The binder covers a mostly helical face of acyl carrier protein from Synechococcaceae, where exposed hydrophobic side chains lie among acidic ones. The binder is a nanobody, numbered sequentially along its chain. All structures and effects described here come from a structural model, so they are plausible predictions that no experiment has checked.

Target: MGESLPDKQELQDRLIEILHRISGADPSTIKPESLLMEDIGIDSLGFYEILIEADTSFGIRIKEEDLLKFRTVADIQSHLESLDIQPTHAETT

Starting design: QVQLQESGGGVVGPGGSLRLACAFSGRGFSVQIAAWFRQTPGEERDFVAAIGSDGGSTSYGDFVEGRFTITRDNAKNTVNLQMNFLKPEDTADYYCAARIRRPGRPAFTYWGQGTQVTVSS

In silico complex, binder last:
């Protein structure tokens, strides 16, 4: 019987709040399959706000080249989860 | 309402330095992210640098390679870009941009009109 909740749910909740703040989109309408530009309305500077907020809020650094490949909310979530799971000494390649 | 004005552009030789400034005017808002972009005619805008609202979190475009530094001064309501070791490839119009939050609304992006930087030998 585990008391720990996955950090993934908190990460998802905070990501949705970040996207709401950037775009004004109703948090209840933001879904994993939502397209960042077409559905949520993230503009070009809004993408860079995601990058800054990930660093500020989670201590997670997103490379610009990866940032510009994101199409959906799920793309961001998966990328953050891959970085958040790795040890602080993780080898980068 | 909110106006962004760039300054500090000019002509400099290769290896030279310039300091760009972006001043925010108006009332009743807070500046969230601020950033610099650049554009050459006929090309898409390139990301140069961004700085978060606390002034501590920064990000840079890959082409910067440690040569530029973005800072912000909340007391003076300015964002600055120190550019060192300039190359001819850095020649462009430089635009400041910021996401501006007003009470009760999500932030929106505002742009300056640009300042030209020319690096030539």
């Amino acid at each position: 019987m585990g008391e720990s909740l996955p950090d993934k749910q908190e990460l998802q909740d905070r990501l949705i709040e970040i996207l709401h703040r950037i775009s004004g989109a109703d948090p209840s309408t933001i879904k994993p399959e939502s397209l960042l530009m077409e559905d949520i309305g993230i503009d070009s500077l809004g993408f860079y706000e995601i990058l800054i907020e990930a660093d500020t809020s989670f201590g997670i650094r997103i490379k610009e080249e990866d940032l510009l490949k994101f199409r959906t909310v799920a793309d961001i979530q998966s990328h953050l989860e891959s970085l958040d799971i790795q040890p602080t000494h993780a080898e980068t390649t | 309402q909110v106006q962004l004005q760039e300054s500090g552009g000019g002509v400099v030789g290769p290896g030279g330095s310039l300091r760009l400034a972006c001043a925010f005017s108006g009332r009743g808002f807070s500046v969230q992210i601020a950033a610099w972009f650049r554009q050459t005619p006929g090309e898409e805008r390139d990301f140069v640098a961004a700085i978060g609202s606390d002034g501590g979190s920064t990000s840079y475009g890959d082409f910067v390679e440690g040569r530029f530094t973005i800072t912000r001064d909340n007391a003076k309501n300015t964002v600055n870009l120190q550019m060192n070791f300039l190359k001819p490839e850095d020649t462009a119009d430089y635009y400041c941009a910021a996401r501006i939050r007003r009470p009760g609304r999500p932030a929106f992006t505002y742009w300056g009109q640009g300042t030209q930087v020319t690096v030539s030998s």

The target's L45, Y48 and I52 form a hydrophobic patch, with D43 and E49 beside it and R21 and I22 on a neighboring helix. At the start, the binder's I33, F37 and F47 rest on the patch, while its R99, R101 and T109 make polar contacts along one edge. Each trial is compared with the parent, the best design up to that point.

The first trial is A97->M in CDR3, where the alanine only grazes the target's L45. The predicted effect is negative, and the starting design remains the parent. Methionine does pack against L45, but the pose shifts: the binder's F37 loses L45, and its D62 forms a salt bridge with the target's R61. The longer side chain probably makes room for itself at the expense of existing packing.

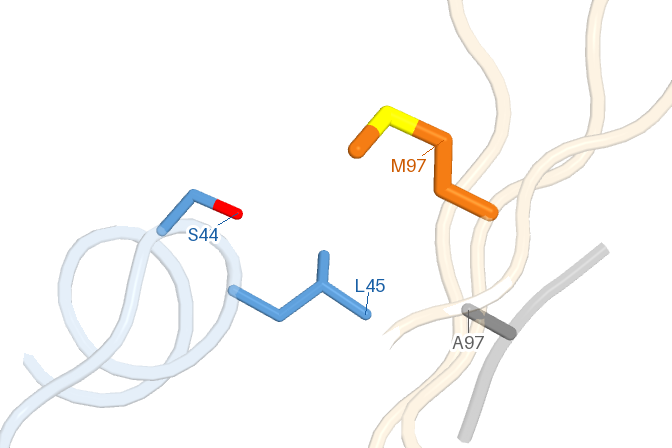
A97->M near the target's S44 and L45, with the old side chain in gray, the new one in orange and target residues in blue. Only one of the repeated predictions is pictured each time, with dashes for its possible hydrogen bonds; some don't hold up in repeat predictions, and the text doesn't count them.

Trial 2 combines Q32->S in CDR1 with S57->T in CDR2. The glutamine makes only marginal contact with the target's E49, as does the serine with I52 and T56. The pair is predicted to improve binding, and both mutations enter the parent. S32 hydrogen-bonds to E49, while T57 packs on I52 and D55 and hydrogen-bonds to T56. Threonine's methyl and hydroxyl groups seem suited to this partly polar stretch of helix, although the trial cannot divide the credit.

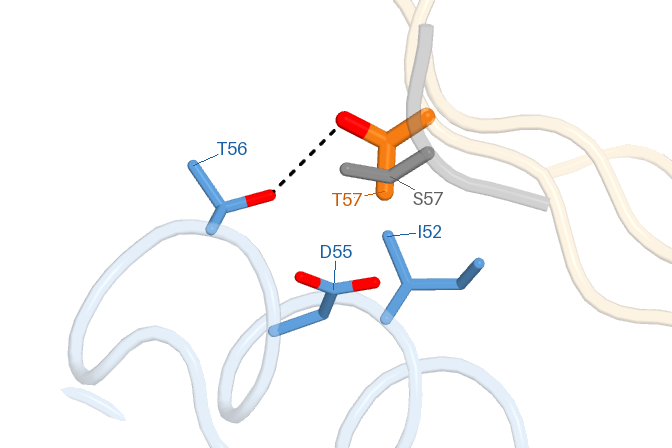
S57->T with the target's I52, D55 and T56.

Trial 3 makes T57->M and A98->S. The threonine holds the contacts just described, and the alanine, in CDR3, brushes the target's L45. The predicted effect is strongly negative, so neither is kept. M57 retains I52 but loses D55 and the hydrogen bond to T56, while S98 stays as peripheral as the alanine. The losses at 57 are the visible explanation, but the serine could also disturb its loop.

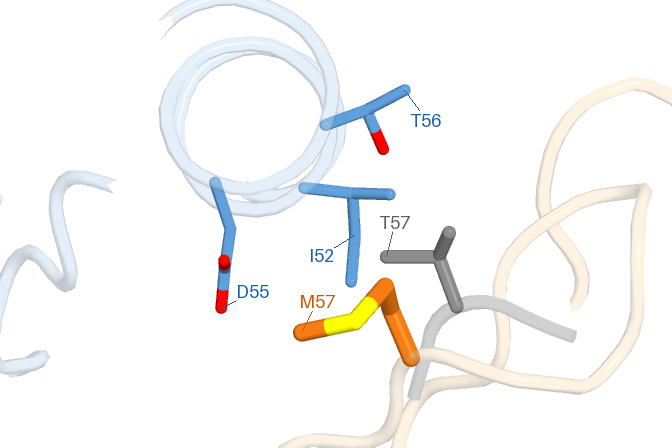
T57->M beside the target's I52, D55 and T56.

In trial 4, R99->V replaces a CDR3 arginine that forms salt bridges with the target's D43 and E49, hydrogen-bonds to the I22 backbone and packs on L45 and G46. This is predicted to impair binding, and the arginine stays. Valine packs on L45 and E49 but makes no polar contacts. The acidic pair is left without this positive partner, which likely accounts for the cost.

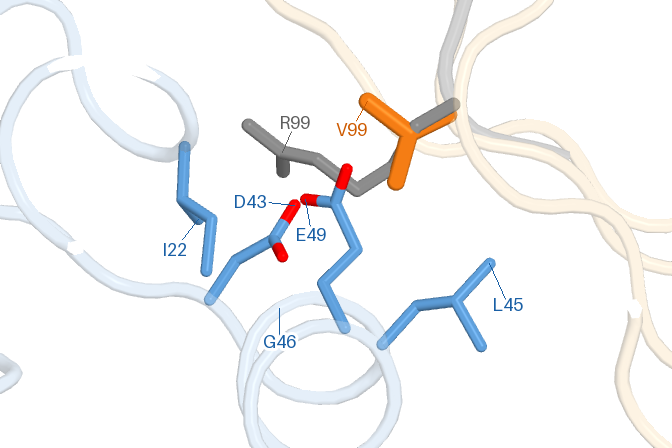
R99->V among the target's I22, D43, L45, G46 and E49.

Trial 5 pairs R101->T with T109->I, both in CDR3. The arginine hydrogen-bonds to the backbone of the target's R21, and the threonine hydrogen-bonds to D43 and packs on L45. The predicted effect is negative, leaving the parent unchanged. T101 has no steady contact, and I109 keeps only L45. Elsewhere, the binder's I33 loses Y48, its R99 loses L45 and G46, and its D62 comes close to the like-charged target E64. The lost hydrogen bonds may have helped hold the binder in position, though neither mutation is tested alone.

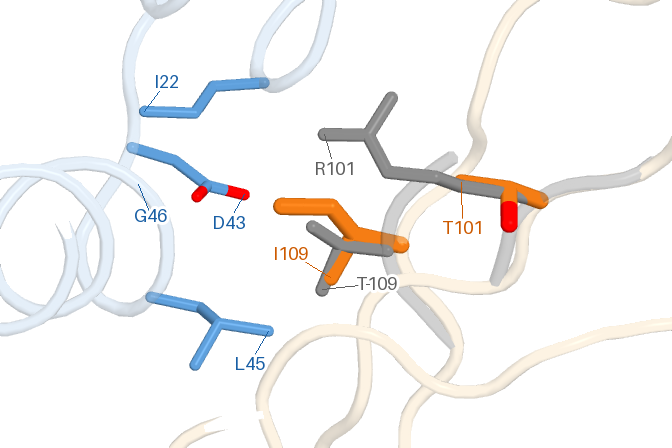
T109->I and R101->T, with the old binder laid onto the new pose, near the target's I22, D43, L45 and G46.

Trial 6 is S30->T, at a CDR1 position with no steady target contact. The predicted effect is neutral, and the mutation is not adopted. Threonine also stays clear of the target, so its added methyl presumably has nothing there to pack against.

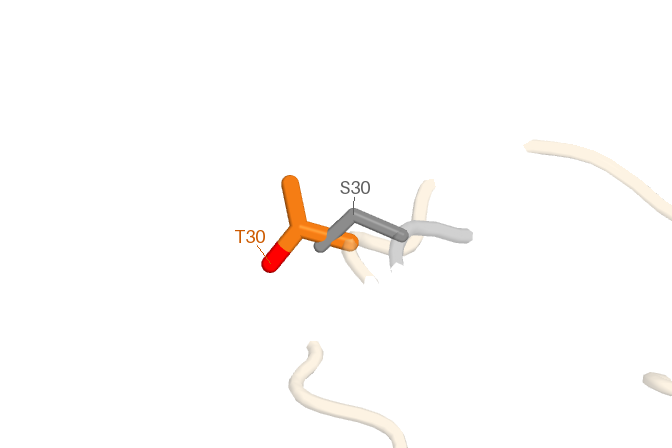
S30->T, with no target residue close enough to draw.

Trial 7 makes I33->M in CDR1. In the current parent, the isoleucine packs on the target's L45, Y48 and E49. The predicted effect is positive, and this design becomes the parent. Methionine keeps those contacts and also reaches I52, while the binder's A97 settles against L45 and its R99 against E49. A longer side chain with no branch next to the backbone probably spreads more easily over the patch.

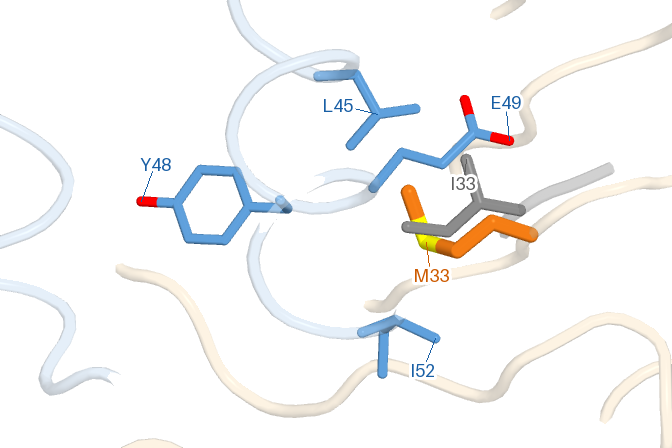
I33->M against the target's L45, Y48, E49 and I52.

Trial 8 is R99->Q, at the arginine that links the target's I22, D43 and E49 and lies over L45 and G46. The mutation is predicted to impair binding severely and is discarded. Glutamine keeps only a hydrogen bond to D43. The binder's R101 picks up packing and a backbone hydrogen bond at I22, but its M33 loses I52. Taken with the valine result, this suggests that the site needs arginine's charge and reach, which neither a polar nor a hydrophobic neutral residue supplies.

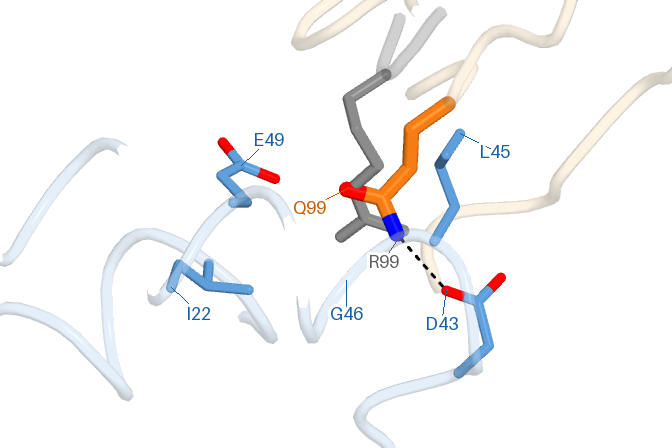
R99->Q among the target's I22, D43, L45, G46 and E49.

In trial 9, M33->L changes the residue spanning the target's L45, Y48, E49 and I52. The predicted effect is negligible, and methionine is retained. Leucine touches the same residues. Since it too is unbranched next to the backbone, shape and coverage of the patch seem to matter more than methionine's sulfur.

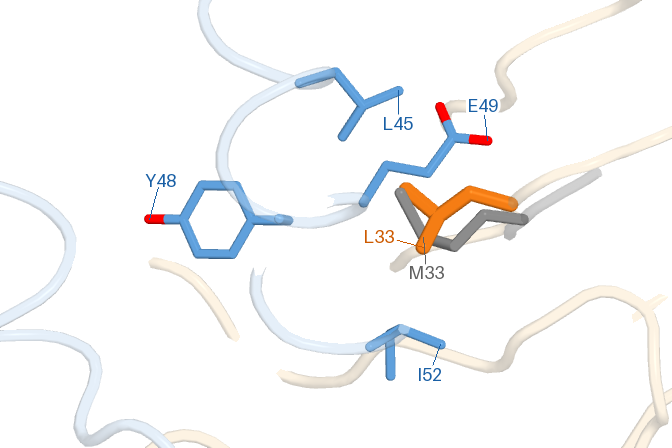
M33->L against the target's L45, Y48, E49 and I52.

Trial 10 combines A50->G and T57->I in CDR2. Both original residues pack on the target's I52, and the threonine also contacts D55 and hydrogen-bonds to T56. A large negative effect is predicted, so the parent stands. G50 has no steady contact, and I57 preserves the packing but cannot make the hydrogen bond. The binder's F47 also loses E64, and its A97 loses L45. The missing methyl at 50, the missing hydroxyl at 57, or both could be responsible.

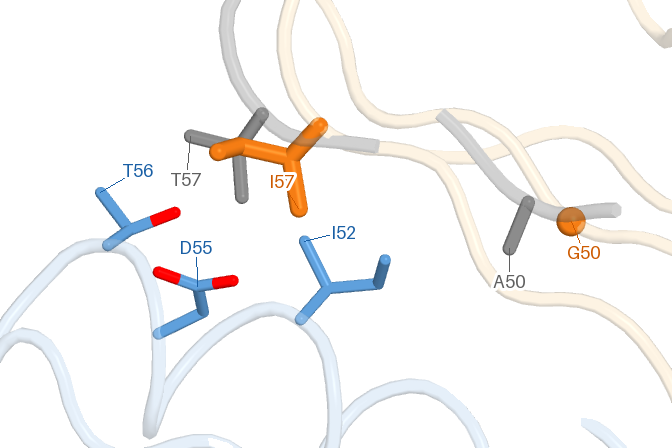
T57->I and A50->G near the target's I52, D55 and T56.

Trial 11 makes T57->R and R101->W, replacing the threonine against the target's I52, D55 and T56 and the arginine bonded to the R21 backbone. Together they are predicted to impair binding greatly, and both are dropped. R57 packs on and hydrogen-bonds to T56 but leaves I52 and D55. W101 only skims R21, and the binder's M33 loses I52. A hydrogen bond to T56 does not rescue this design, perhaps because bulky residues fit poorly at one or both positions.

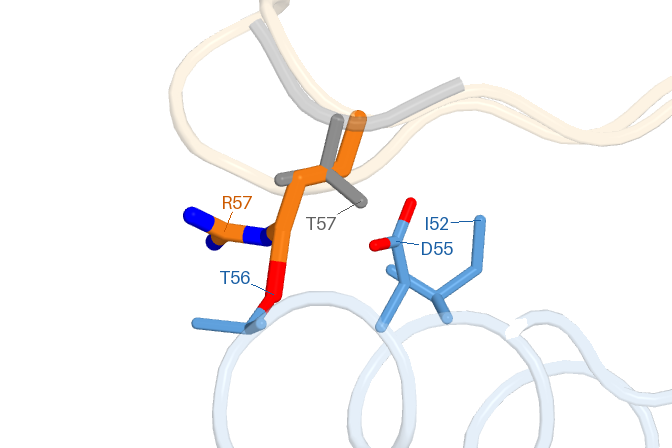
T57->R beside the target's I52, D55 and T56.

Trial 12 introduces A50->P and G52->L in CDR2. The alanine packs on the target's I52, which the glycine scarcely reaches. The predicted effect is strongly negative, and neither is carried forward. Both new residues pack on I52, but the binder's T57 loses I52 and D55, and its F47 loses E64. The binder's Y60 gains L51 and R61, and its T109 gains a backbone hydrogen bond to D43, without making up the difference. Added bulk or a more constrained backbone may push CDR2 out of its earlier fit.

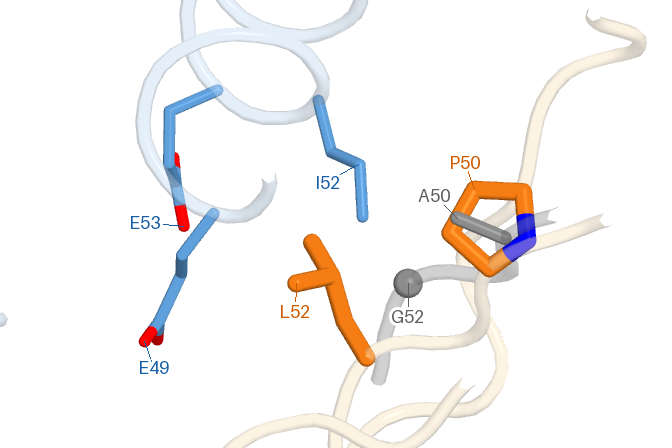
G52->L and A50->P near the target's E49, I52 and E53.

Trial 13 is T109->S, at the CDR3 residue that hydrogen-bonds to the target's D43 and packs on L45. It is predicted to improve binding and gives the new parent. Serine makes the same contacts, so they do not explain the gain. Removing the methyl may let the hydroxyl sit more comfortably against D43.

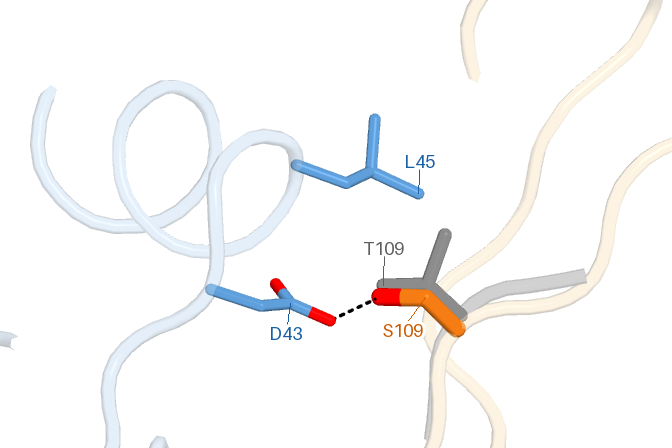
T109->S with the target's D43 and L45.

In trial 14, S53->A alters a CDR2 residue that has no lasting contact with the target. Predicted binding is essentially unchanged, and the serine stays. Alanine makes no steady contact either, suggesting that this hydroxyl contributes little.

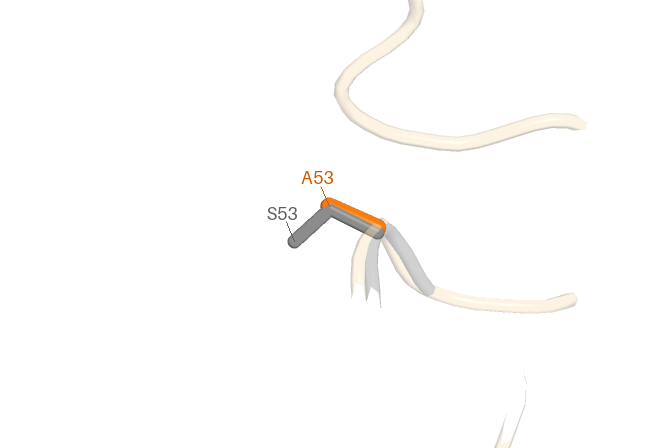
S53->A, with no target residue near enough to show.

Trial 15 makes F108->K in CDR3, where the phenylalanine does not steadily touch the target. The predicted effect is neutral, and the parent is kept. Lysine likewise finds no partner. Even against an acidic surface, an extra positive charge appears to offer little unless it reaches a carboxylate.

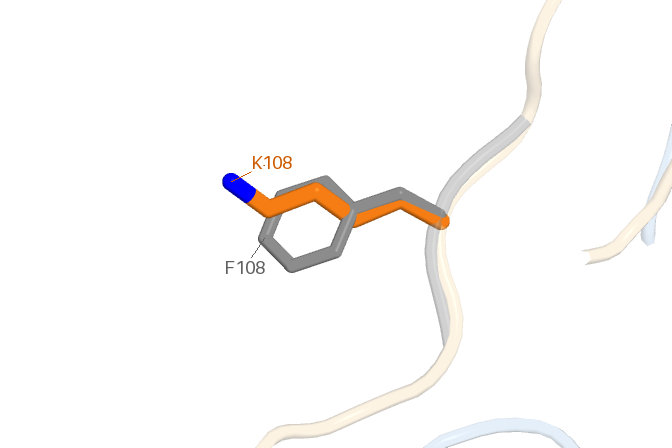
F108->K, with no target residue within drawing range.

Trial 16 combines S30->T in CDR1 with R105->E in CDR3, neither of which starts in steady contact with the target. No appreciable effect is predicted, and neither is adopted. Both new residues remain off the interface, which is probably why even a charge reversal is tolerated.

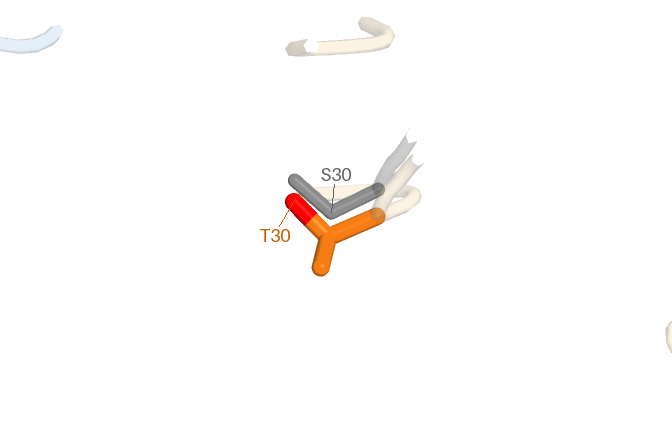
S30->T, with no target residue close enough to appear.

Trial 17 pairs D54->L in CDR2 with R99->Y. The aspartate grazes the target's T56, while the arginine holds its network around I22, D43, L45, G46 and E49. The predicted effect is negative by a wide margin, and the parent is unchanged. L54 makes no steady contact. Y99 packs on I22 and hydrogen-bonds to its backbone, but loses the rest of the network. Losing the salt bridges is the likely main cause, as with the other replacements at 99, though D54->L may contribute.

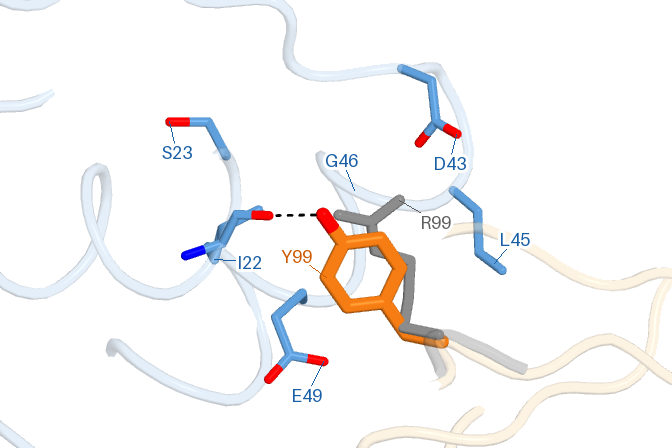
R99->Y among the target's I22, S23, D43, L45, G46 and E49.

Trial 18 is S32->K, replacing the CDR1 serine that hydrogen-bonds to the target's E49. The predicted effect is close to nil, and serine is retained. Lysine makes only glancing contact with E49 and forms no salt bridge. The serine's hydrogen bond therefore seems dispensable, which suggests, without proving it, that S57->T supplied more of the gain in trial 2.

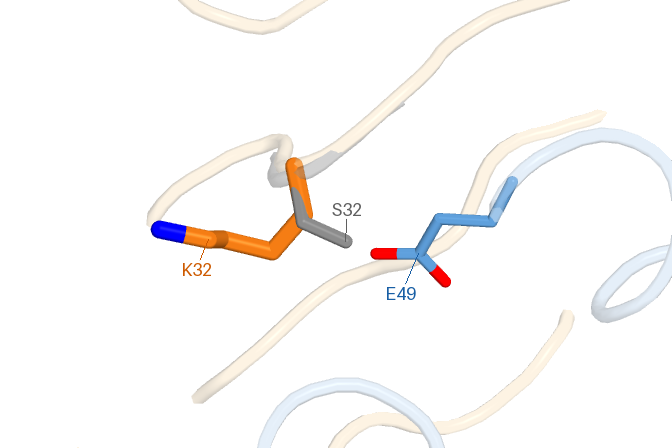
S32->K beside the target's E49.

The best design overall comes from trial 13 and carries Q32->S, I33->M, S57->T and T109->S. It is predicted to bind far better than the starting design, and its modelled interface is confident.

Final design: QVQLQESGGGVVGPGGSLRLACAFSGRGFSVSMAAWFRQTPGEERDFVAAIGSDGGTTSYGDFVEGRFTITRDNAKNTVNLQMNFLKPEDTADYYCAARIRRPGRPAFSYWGQGTQVTVSS

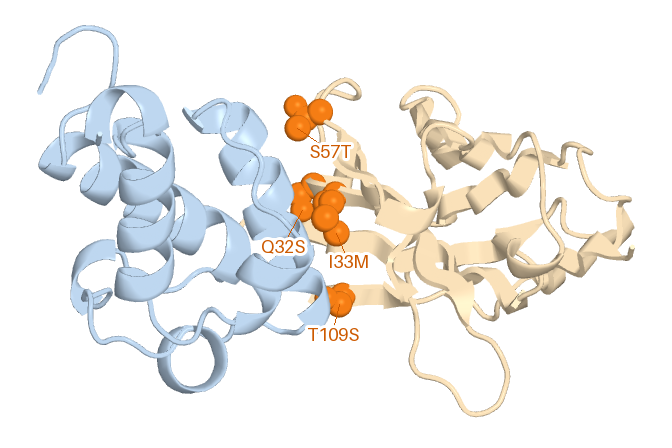
The whole final complex, with the target in pale blue, the binder in pale orange and the side chains that differ from the start as orange spheres.

The predictions favor a binder that covers the target's L45, Y48 and I52 with closely fitted hydrophobic side chains. Methionine or leucine at binder position 33 spans this patch, accompanied by the framework's F37, F47 and W111 and the small A50 and A97. At the acidic edge, they favor arginine at 99, pairing with the target's D43 and E49 and reaching the I22 backbone, and serine at 109 for D43. At the other edge, threonine at 57 combines packing on I52 and D55 with a hydrogen bond to T56. The binder's R101, bonded to the target's R21 backbone, also looks worth keeping, although the evidence for both 57 and 101 comes from paired mutations.

The predictions disfavor neutral replacements at 99, methionine at 97, and the tested combinations that enlarge 57 or alter 50 and 52, where any new contacts come with the loss of established ones. The substitutions tried at binder positions 30, 53, 105 and 108, which lack steady target contact, and the lysine at 32 leave predicted binding much as it is.